# Reading a minibinder interface on a DUF6884 domain-containing protein

The target was a DUF6884 domain-containing protein, and the starting design was a 79-residue minibinder.

Target sequence: MLRKRIALVTACGNKKEETPQKAWKLYKSARVRHLYRRSKELNLPFFIISAKYGLISADEVIEPYNAVMTDEKCEELKEKILSKLKDFDVIIYYRGGARKTYLDCISEVAKELGKELIVFGYGNMGDIGKLADILEEYGER

Starting design: QKNYKYSSEKELRKDAEFFYEYYREQLKEELAKSGGKDKKAIKVLKRLEELMKQFENDKKNRQKTFNQIVDLIVEDEAQ

This is the structural model for those sequences.
Amino acid sequence: MLRKRIALVTACGNKKEETPQKAWKLYKSARVRHLYRRSKELNLPFFIISAKYGLISADEVIEPYNAVMTDEKCEELKEKILSKLKDFDVIIYYRGGARKTYLDCISEVAKELGKELIVFGYGNMGDIGKLADILEEYGER
Amino acid sequence: QKNYKYSSEKELRKDAEFFYEYYREQLKEELAKSGGKDKKAIKVLKRLEELMKQFENDKKNRQKTFNQIVDLIVEDEAQ
Repeated sequence: MLRKRIALVTACGNKKEETPQKAWKLYKSARVRHLYRRSKELNLPFFIISAKYGLISADEVIEPYNAVMTDEKCEELKEKILSKLKDFDVIIYYRGGARKTYLDCISEVAKELGKELIVFGYGNMGDIGKLADILEEYGER
Repeated sequence: QKNYKYSSEKELRKDAEFFYEYYREQLKEELAKSGGKDKKAIKVLKRLEELMKQFENDKKNRQKTFNQIVDLIVEDEAQ
């Protein structure tokens, strides 16, 4: 029985620490911090879509920056994002209150690769607690 | 669905404590940078502490209070 390879993805936060550090710490975002904790509890690869770096592992050390996602930035970063996503069968994206342009970017890339995209986290903080239920539905098939 | 419901009180408390401690520390850092002059951070910190006390003391409404804590954090982060 084949096991689906699943990646958890969310957008970067607006506020950032001022020095280089792991991406999950760089973003001063309750959303990112909570998803990171959940990803470790569920042993789930966690990536952050960045307007500067493309799709990066939450544990990757990066430098602070000041950029927001646009369609133009997404196109510039497309190959980097494609390169990271090609290794996964299912992408679970948590929206929260992040700009729609981040979701638009990951959606376009997932469609181009033919990867399944599952979006949750509607509203403000959303349903991070539902992640385990989503995984049970897809991880067993 | 806009907000989530926990299946266990233990998990709800664990997450509430996580959000409270995380954001309390963020606000303290912001206040230290401003020399205590950031009046918005003072107001948000006071509200966060009130909500956490309410979370602890009002067992019947813990899910609702947790959602209020999350909403406070998300709204403040969006500023």

All structures and binding outcomes here were estimated by computation, and none was measured.

The binder's first helix lay along a positively charged target helix. Binder Phe18, Phe19 and Tyr22 together covered target Ala30, Arg33, His34 and Arg37, while binder Asp15 formed salt bridges with target Arg37 and Arg38. From the third helix, binder Val70 and Val74 met target Met125, and binder Glu77 reached target Ser29 and Ala30. In a loop, binder Tyr4 rested on target Gly126 and Asp127.

Each candidate carried substitutions in the template, the best binder so far, and was compared with it. Substitutions were carried forward only when a candidate became the template.

## 1. p.Glu11Asn and p.Phe19Asn

With p.Glu11Asn and p.Phe19Asn, the binder's predicted hold on the target loosened greatly. No reliable pose emerged. Binder Glu11 had only grazed target Arg38, whereas binder Phe19 had packed against target Ala30, His34 and Met125. Losing that nonpolar packing was a plausible cause, although the pair could not be separated.

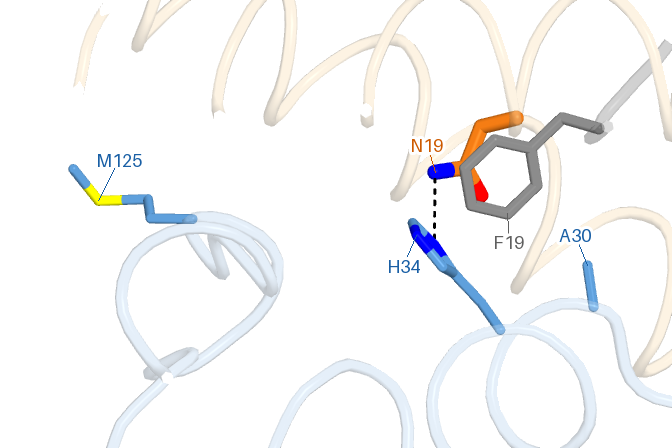
The p.Phe19Asn substitution beside target Ala30, His34 and Met125, with the old side chain gray, the new one orange and target residues blue. In every panel, a dashed line is a polar contact in that particular model; a bond that most other predictions lack is treated as absent in the text.

## 2. p.Met52Ile

Once p.Met52Ile was made, recognition of the target was expected to deteriorate. Neither side chain at this second-helix position touched the target consistently, and binder Asp15 even gained a hydrogen bond to target His34. The contacts did not explain the decline.

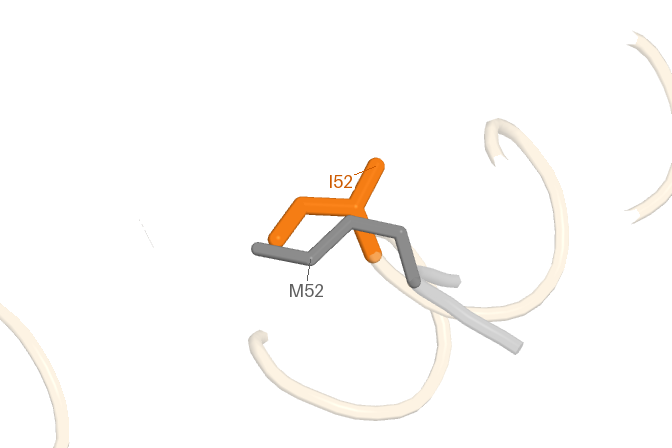
The p.Met52Ile substitution, with no target residue near enough to draw.

## 3. p.Phe19Pro and p.Lys33Leu

In the mutant carrying p.Phe19Pro and p.Lys33Leu, predicted binding was roughly preserved. Binder Pro19 kept only the contact with target His34, while binder Leu33 removed a positive charge from beside target Lys28. The pose shifted, and binder Tyr22 gained a hydrogen bond to target Arg33. Proline usually strains a helix, so relieved repulsion and repositioning may have offset a cost.

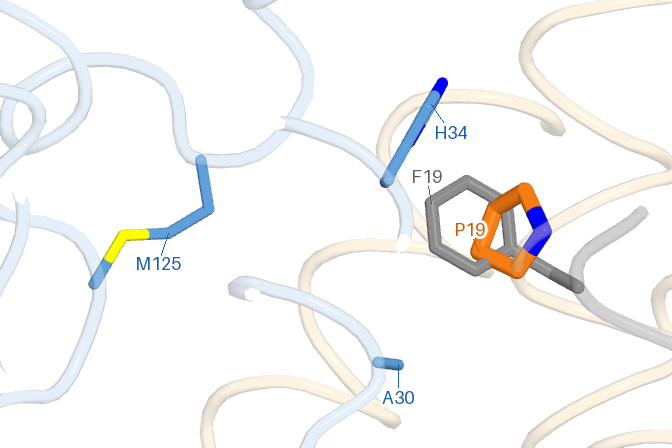
The p.Phe19Pro substitution with target Ala30, His34 and Met125.

## 4. p.Glu11Gln and p.Glu30Asp

The candidate with p.Glu11Gln and p.Glu30Asp was modelled as about on par with the template. Binder Gln11 packed against target Arg38, which the glutamate had merely brushed. At binder position 30, the shorter aspartate gave up the salt bridge to target Lys28. These first-helix changes were either minor or offsetting, and the starting design remained the template.

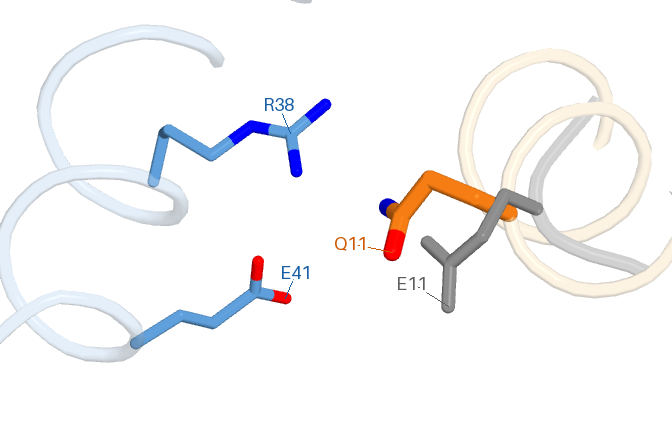
The p.Glu11Gln substitution with target Arg38 and Glu41.

## 5. p.Tyr4His and p.Val74Ile

Our calculations indicated that p.Tyr4His with p.Val74Ile strongly favored complex formation. In a shifted pose, binder His4 packed against target Asp127, Gly129 and Lys130, hydrogen bonding to Asp133 and the Gly129 backbone. Binder Ile74 reached beyond target Met125 to Arg31 and Tyr94.

Histidine offers a compact ring that can donate and accept hydrogen bonds, and isoleucine adds nonpolar reach. Either could have helped. This candidate became the template.

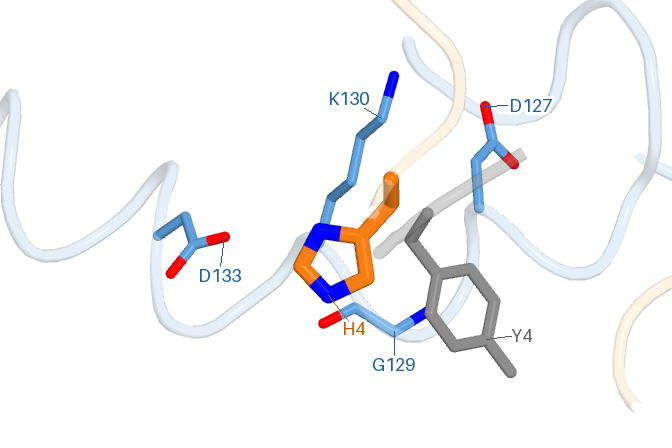
The p.Tyr4His substitution with target Asp127, Gly129, Lys130 and Asp133, the old binder laid onto the new pose.

## 6. p.Glu77Ser

In the models, p.Glu77Ser appeared highly detrimental to binding. Binder Glu77 had packed against target Ser29 and Ala30, hydrogen bonding to the former and to the backbone of the latter. Serine only skimmed target Gly97, and the pose moved. It was probably too short to tether the third helix where glutamate had.

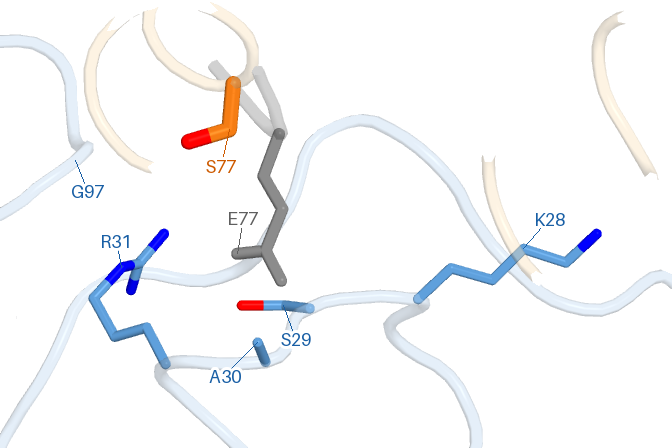
The p.Glu77Ser substitution with target Ser29, Ala30 and Gly97.

## 7. p.His4Tyr and p.Val70Asp

With p.His4Tyr and p.Val70Asp, the computed hold on the target slackened sharply. Binder Tyr4 still packed in place but lacked histidine's hydrogen bonds to target Gly129 and Asp133. Binder Asp70 gained a hydrogen bond to the target Met125 backbone, yet put a charge where valine had made nonpolar contact. Shielding a carboxylate from water is costly, which may have contributed.

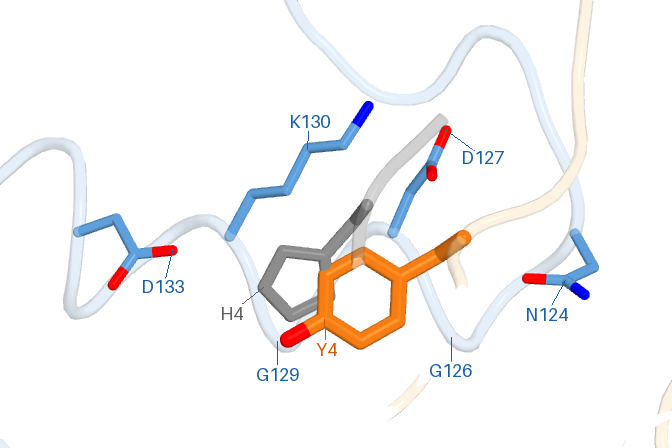
The p.His4Tyr substitution with target Gly126, Asp127, Gly129, Lys130 and Asp133.

## 8. p.Glu30Phe and p.Glu77Tyr

After p.Glu30Phe and p.Glu77Tyr, predicted recognition deteriorated severely, and no dependable pose was found. Binder Glu30 had paired with target Lys15, and binder Glu77 had hydrogen bonded to target Ser29 and Ala30. Bulky rings may have suited these polar sites poorly, though their separate effects were unknown.

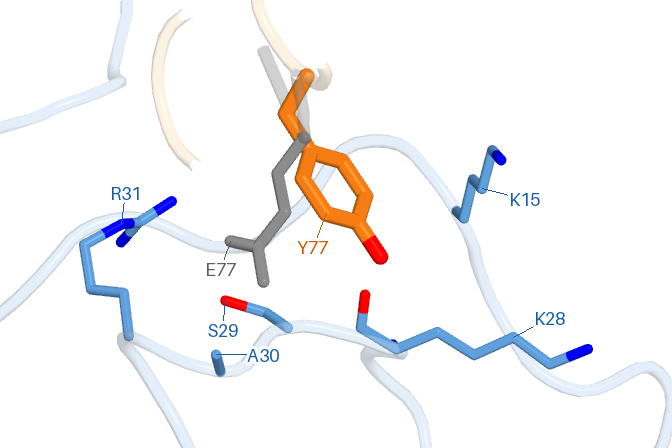
The p.Glu77Tyr substitution with target Lys28, Ser29, Ala30 and Arg31, the variant laid onto the earlier pose.

## 9. p.Glu11Gln

The p.Glu11Gln mutant showed greatly diminished binding in the prediction. Both the old and new side chains only grazed target Arg38, and binder Val70 lost its packing on target Met125. Removing a negative charge near an arginine might have mattered, but the local contacts explained little. The same substitution had been tolerated in candidate 4, with a partner substitution and another template, so context evidently counted.

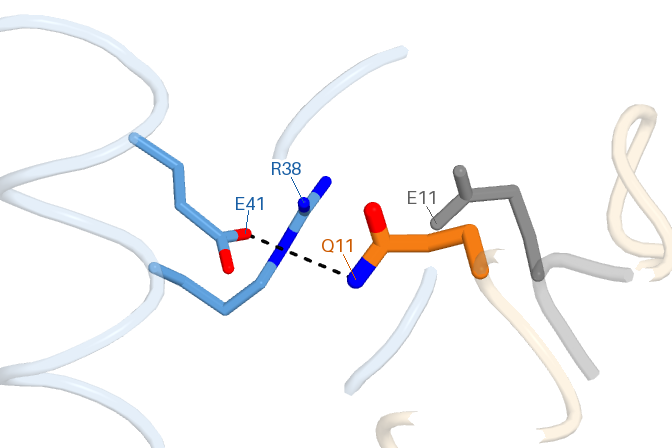
The p.Glu11Gln substitution near target Arg38 and Glu41.

## 10. p.Tyr22Gln

The p.Tyr22Gln candidate was predicted to bind far more loosely than the template. Binder Tyr22 had covered target Ser29, Ala30 and Arg33, hydrogen bonding to Arg33 and the Ser29 backbone. Glutamine retained packing on target Ala30 and Arg33 but lost the hydrogen bonds. The site seemed to favor a broad, rigid ring with a polar tip.

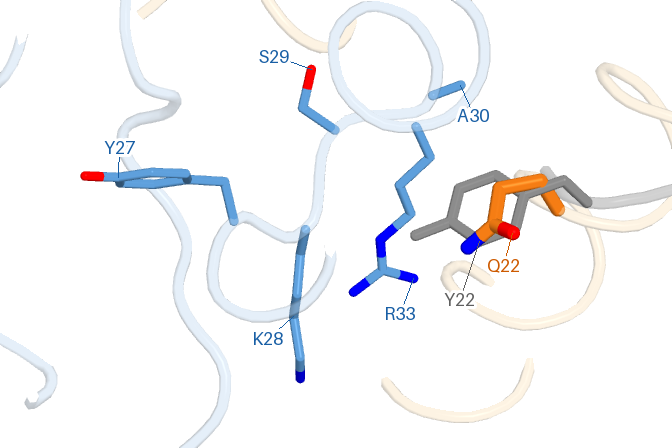
The p.Tyr22Gln substitution with target Ser29, Ala30 and Arg33.

## 11. p.Tyr22Gly

The calculations indicated that p.Tyr22Gly strongly disfavored complex formation. No pose could be trusted. Glycine removed the whole side chain that had lain across target Ser29, Ala30 and Arg33, and it also tends to destabilize helices. Together with the glutamine result, this suggested that binder Tyr22 was an anchor.

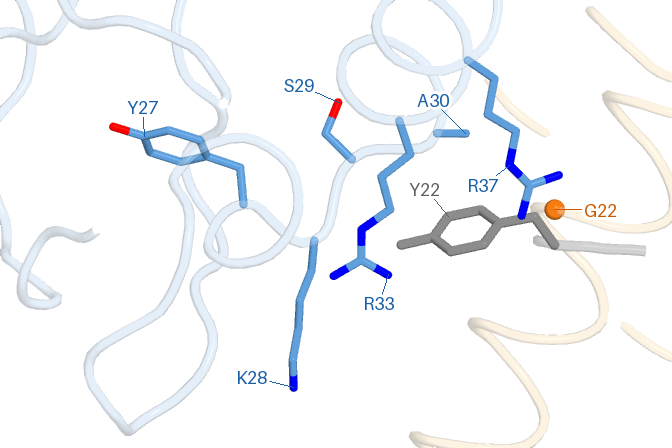
The p.Tyr22Gly substitution with target Ser29, Ala30, Arg33 and Arg37.

## 12. p.Phe18His and p.Glu30Met

Together, p.Phe18His and p.Glu30Met appeared very harmful to predicted binding. The model settled on no convincing arrangement. Binder Phe18 had lain against target Arg33, His34 and Arg37, and a smaller, more polar ring may have suited those arginines less well. Methionine also removed binder Glu30's salt bridge to target Lys15, so neither substitution could be blamed alone.

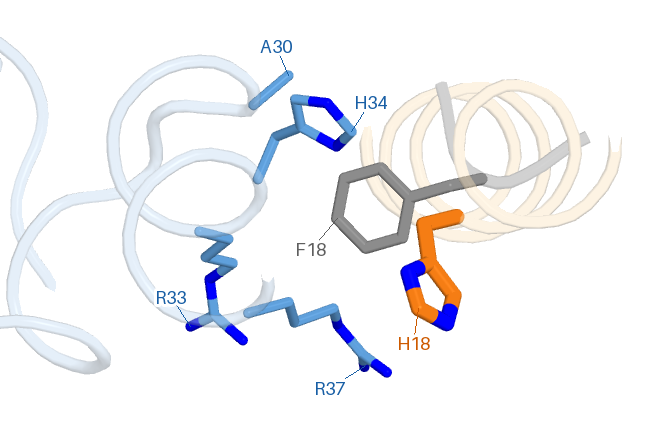
The p.Phe18His substitution with target Ala30, Arg33, His34 and Arg37.

## 13. p.Ile74Gln

With p.Ile74Gln, the predicted hold on the target tightened greatly. Binder position 74 left target Arg31 and Tyr94, packed against Asn124 and Met125, and hydrogen bonded to the Met125 backbone. Binder Asn3 and the His4 backbone gained hydrogen bonds to target Asn124 and Asp127, respectively, and binder Glu11 formed a salt bridge with target Arg38. Binder His4 lost its bond to target Gly129, and binder Tyr22 its bond to target Arg33.

A neutral amide probably suited this spot because it could satisfy exposed backbone while still packing. This candidate became the template.

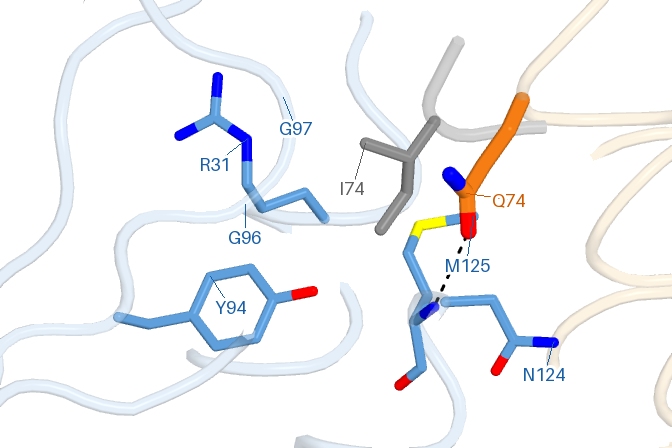
The p.Ile74Gln substitution with target Arg31, Tyr94, Asn124 and Met125.

## 14. p.His4Tyr and p.Glu30Lys

Following p.His4Tyr and p.Glu30Lys, recognition was expected to continue about unaltered. Binder Tyr4 reproduced histidine's packing and its backbone hydrogen bond to target Asp127, which needs no particular side chain. Binder Lys30 replaced salt bridges to target Lys15 and Lys28 with a like charge near Lys15. Those bridges apparently contributed little, perhaps because water screened them.

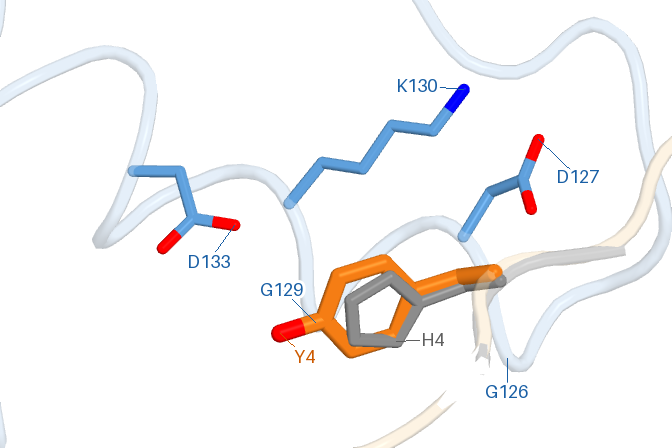
The p.His4Tyr substitution beside target Gly126, Asp127, Gly129 and Lys130.

## 15. p.Val70Arg and p.Gln74Glu

In the mutant with p.Val70Arg and p.Gln74Glu, computed binding was greatly diminished. The pose shifted, and both third-helix positions let go of target Asn124 and Met125. Binder Arg70 made only glancing contacts, while binder Glu74 hydrogen bonded to target Tyr94 and the Gly97 backbone instead. As in candidate 7, charge beside target Met125 accompanied a steep decline, though again within a pair.

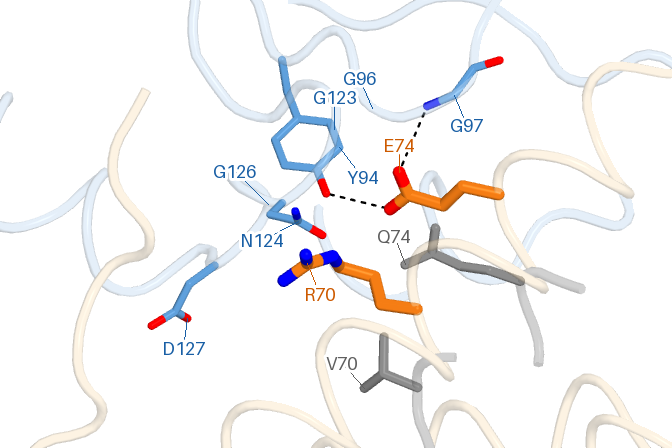
The p.Gln74Glu and p.Val70Arg substitutions with target Tyr94, Gly96, Gly97, Asn124 and Gly126.

## 16. p.Tyr6Gln and p.Glu11Trp

The candidate with p.Tyr6Gln and p.Glu11Trp was modelled as much looser than the template. Binder position 6, in the loop, lost a faint contact with target Gly126. Binder Trp11 packed against target Arg38 but could not keep the salt bridge. The pose moved, and binder Asn3 and His4 lost their hydrogen bonds to target Asn124 and Asp127. Both the missing charge and the displaced loop may have contributed.

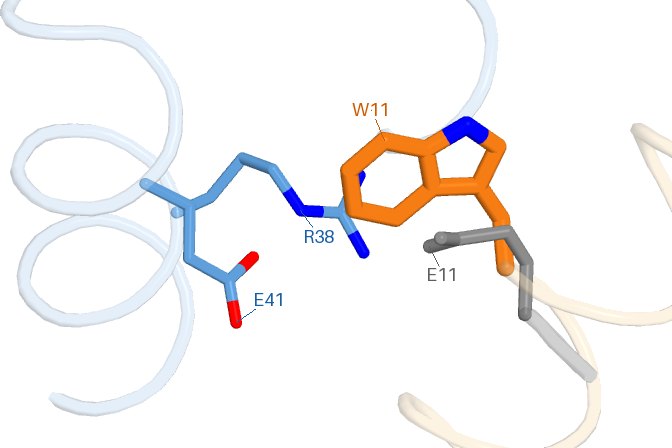
The p.Glu11Trp substitution with target Arg38 and Glu41.

## 17. p.Tyr23Leu and p.Glu30Lys

Our calculations indicated that p.Tyr23Leu with p.Glu30Lys was roughly neutral toward complex formation. Binder position 23 had no lasting target contact before or after, and binder Lys30 gave up the bridges to target Lys15 and Lys28. Binder Tyr22 gained hydrogen bonds to the target backbone at Lys28 and Ala30. Again, the acid at binder position 30 looked dispensable, and the template stayed.

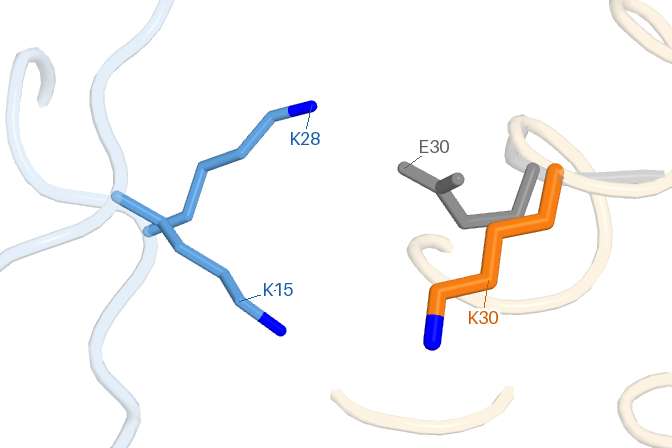
The p.Glu30Lys substitution with target Lys15 and Lys28.

## 18. p.Phe19Ser

By prediction, p.Phe19Ser appeared severely detrimental to binding. Binder Ser19 hydrogen bonded to target His34 but surrendered the packing on target Ala30, His34 and Met125. Binder Asn3 and His4 also lost hydrogen bonds. Since asparagine had accompanied a decline and proline had been tolerated, each within a pair, nonpolar character may have mattered more here than aromaticity.

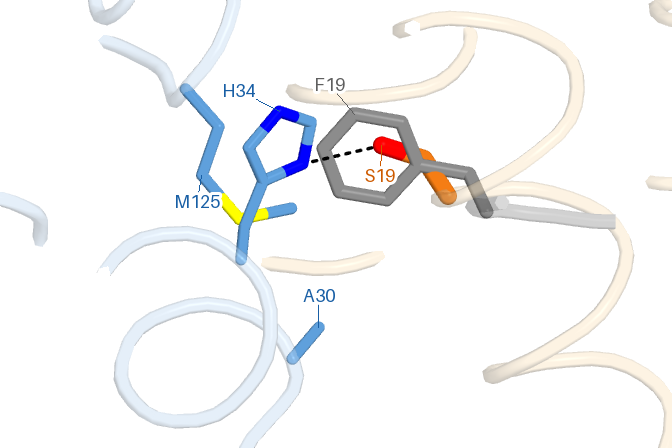
The p.Phe19Ser substitution with target Ala30, His34 and Met125.

## The final design and what the target favors

The best design was candidate 13, carrying p.Tyr4His and p.Val74Gln relative to the start. It was predicted to bind far better than the starting design, with a confidently modelled interface.

Final design: QKNHKYSSEKELRKDAEFFYEYYREQLKEELAKSGGKDKKAIKVLKRLEELMKQFENDKKNRQKTFNQIVDLIQEDEAQ

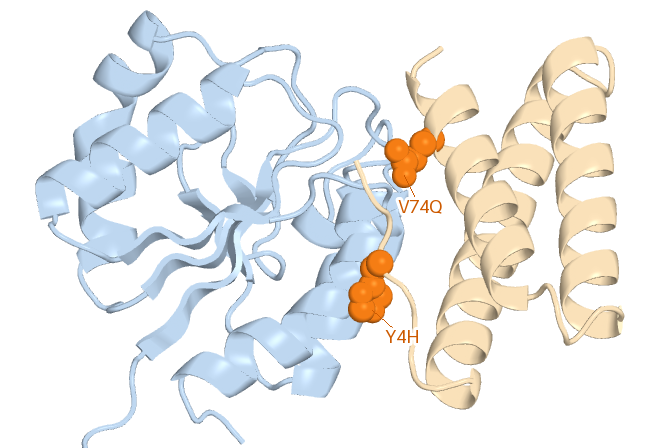
The whole final complex, with the target pale blue, the binder pale orange and side chains that differ from the start as orange spheres.

On the binder's first helix, the predictions favored tyrosine at position 22 over target Ser29, Ala30 and Arg33, and a nonpolar residue at 19, with phenylalanine reaching target His34 and Met125. Less firmly, they supported Phe18 and an acidic residue at 11 facing target Arg38. Binder Asp15 paired with the target's arginines but was never varied.

On the third helix, they favored neutral glutamine at binder position 74 against the target Met125 backbone, and glutamate at 77 to reach target Ala30. Keeping nonpolar Val70 was supported only by paired substitutions. Binder position 4 accepted histidine or tyrosine in the final setting, and position 30 tolerated either charge.

The predictions argued against removing the ring of binder Tyr22, shortening Glu77 to serine, placing small polar residues at 19 and, more tentatively, putting charges at 70 or 74. Even binder Met52, away from the interface, was better left in place than changed to isoleucine.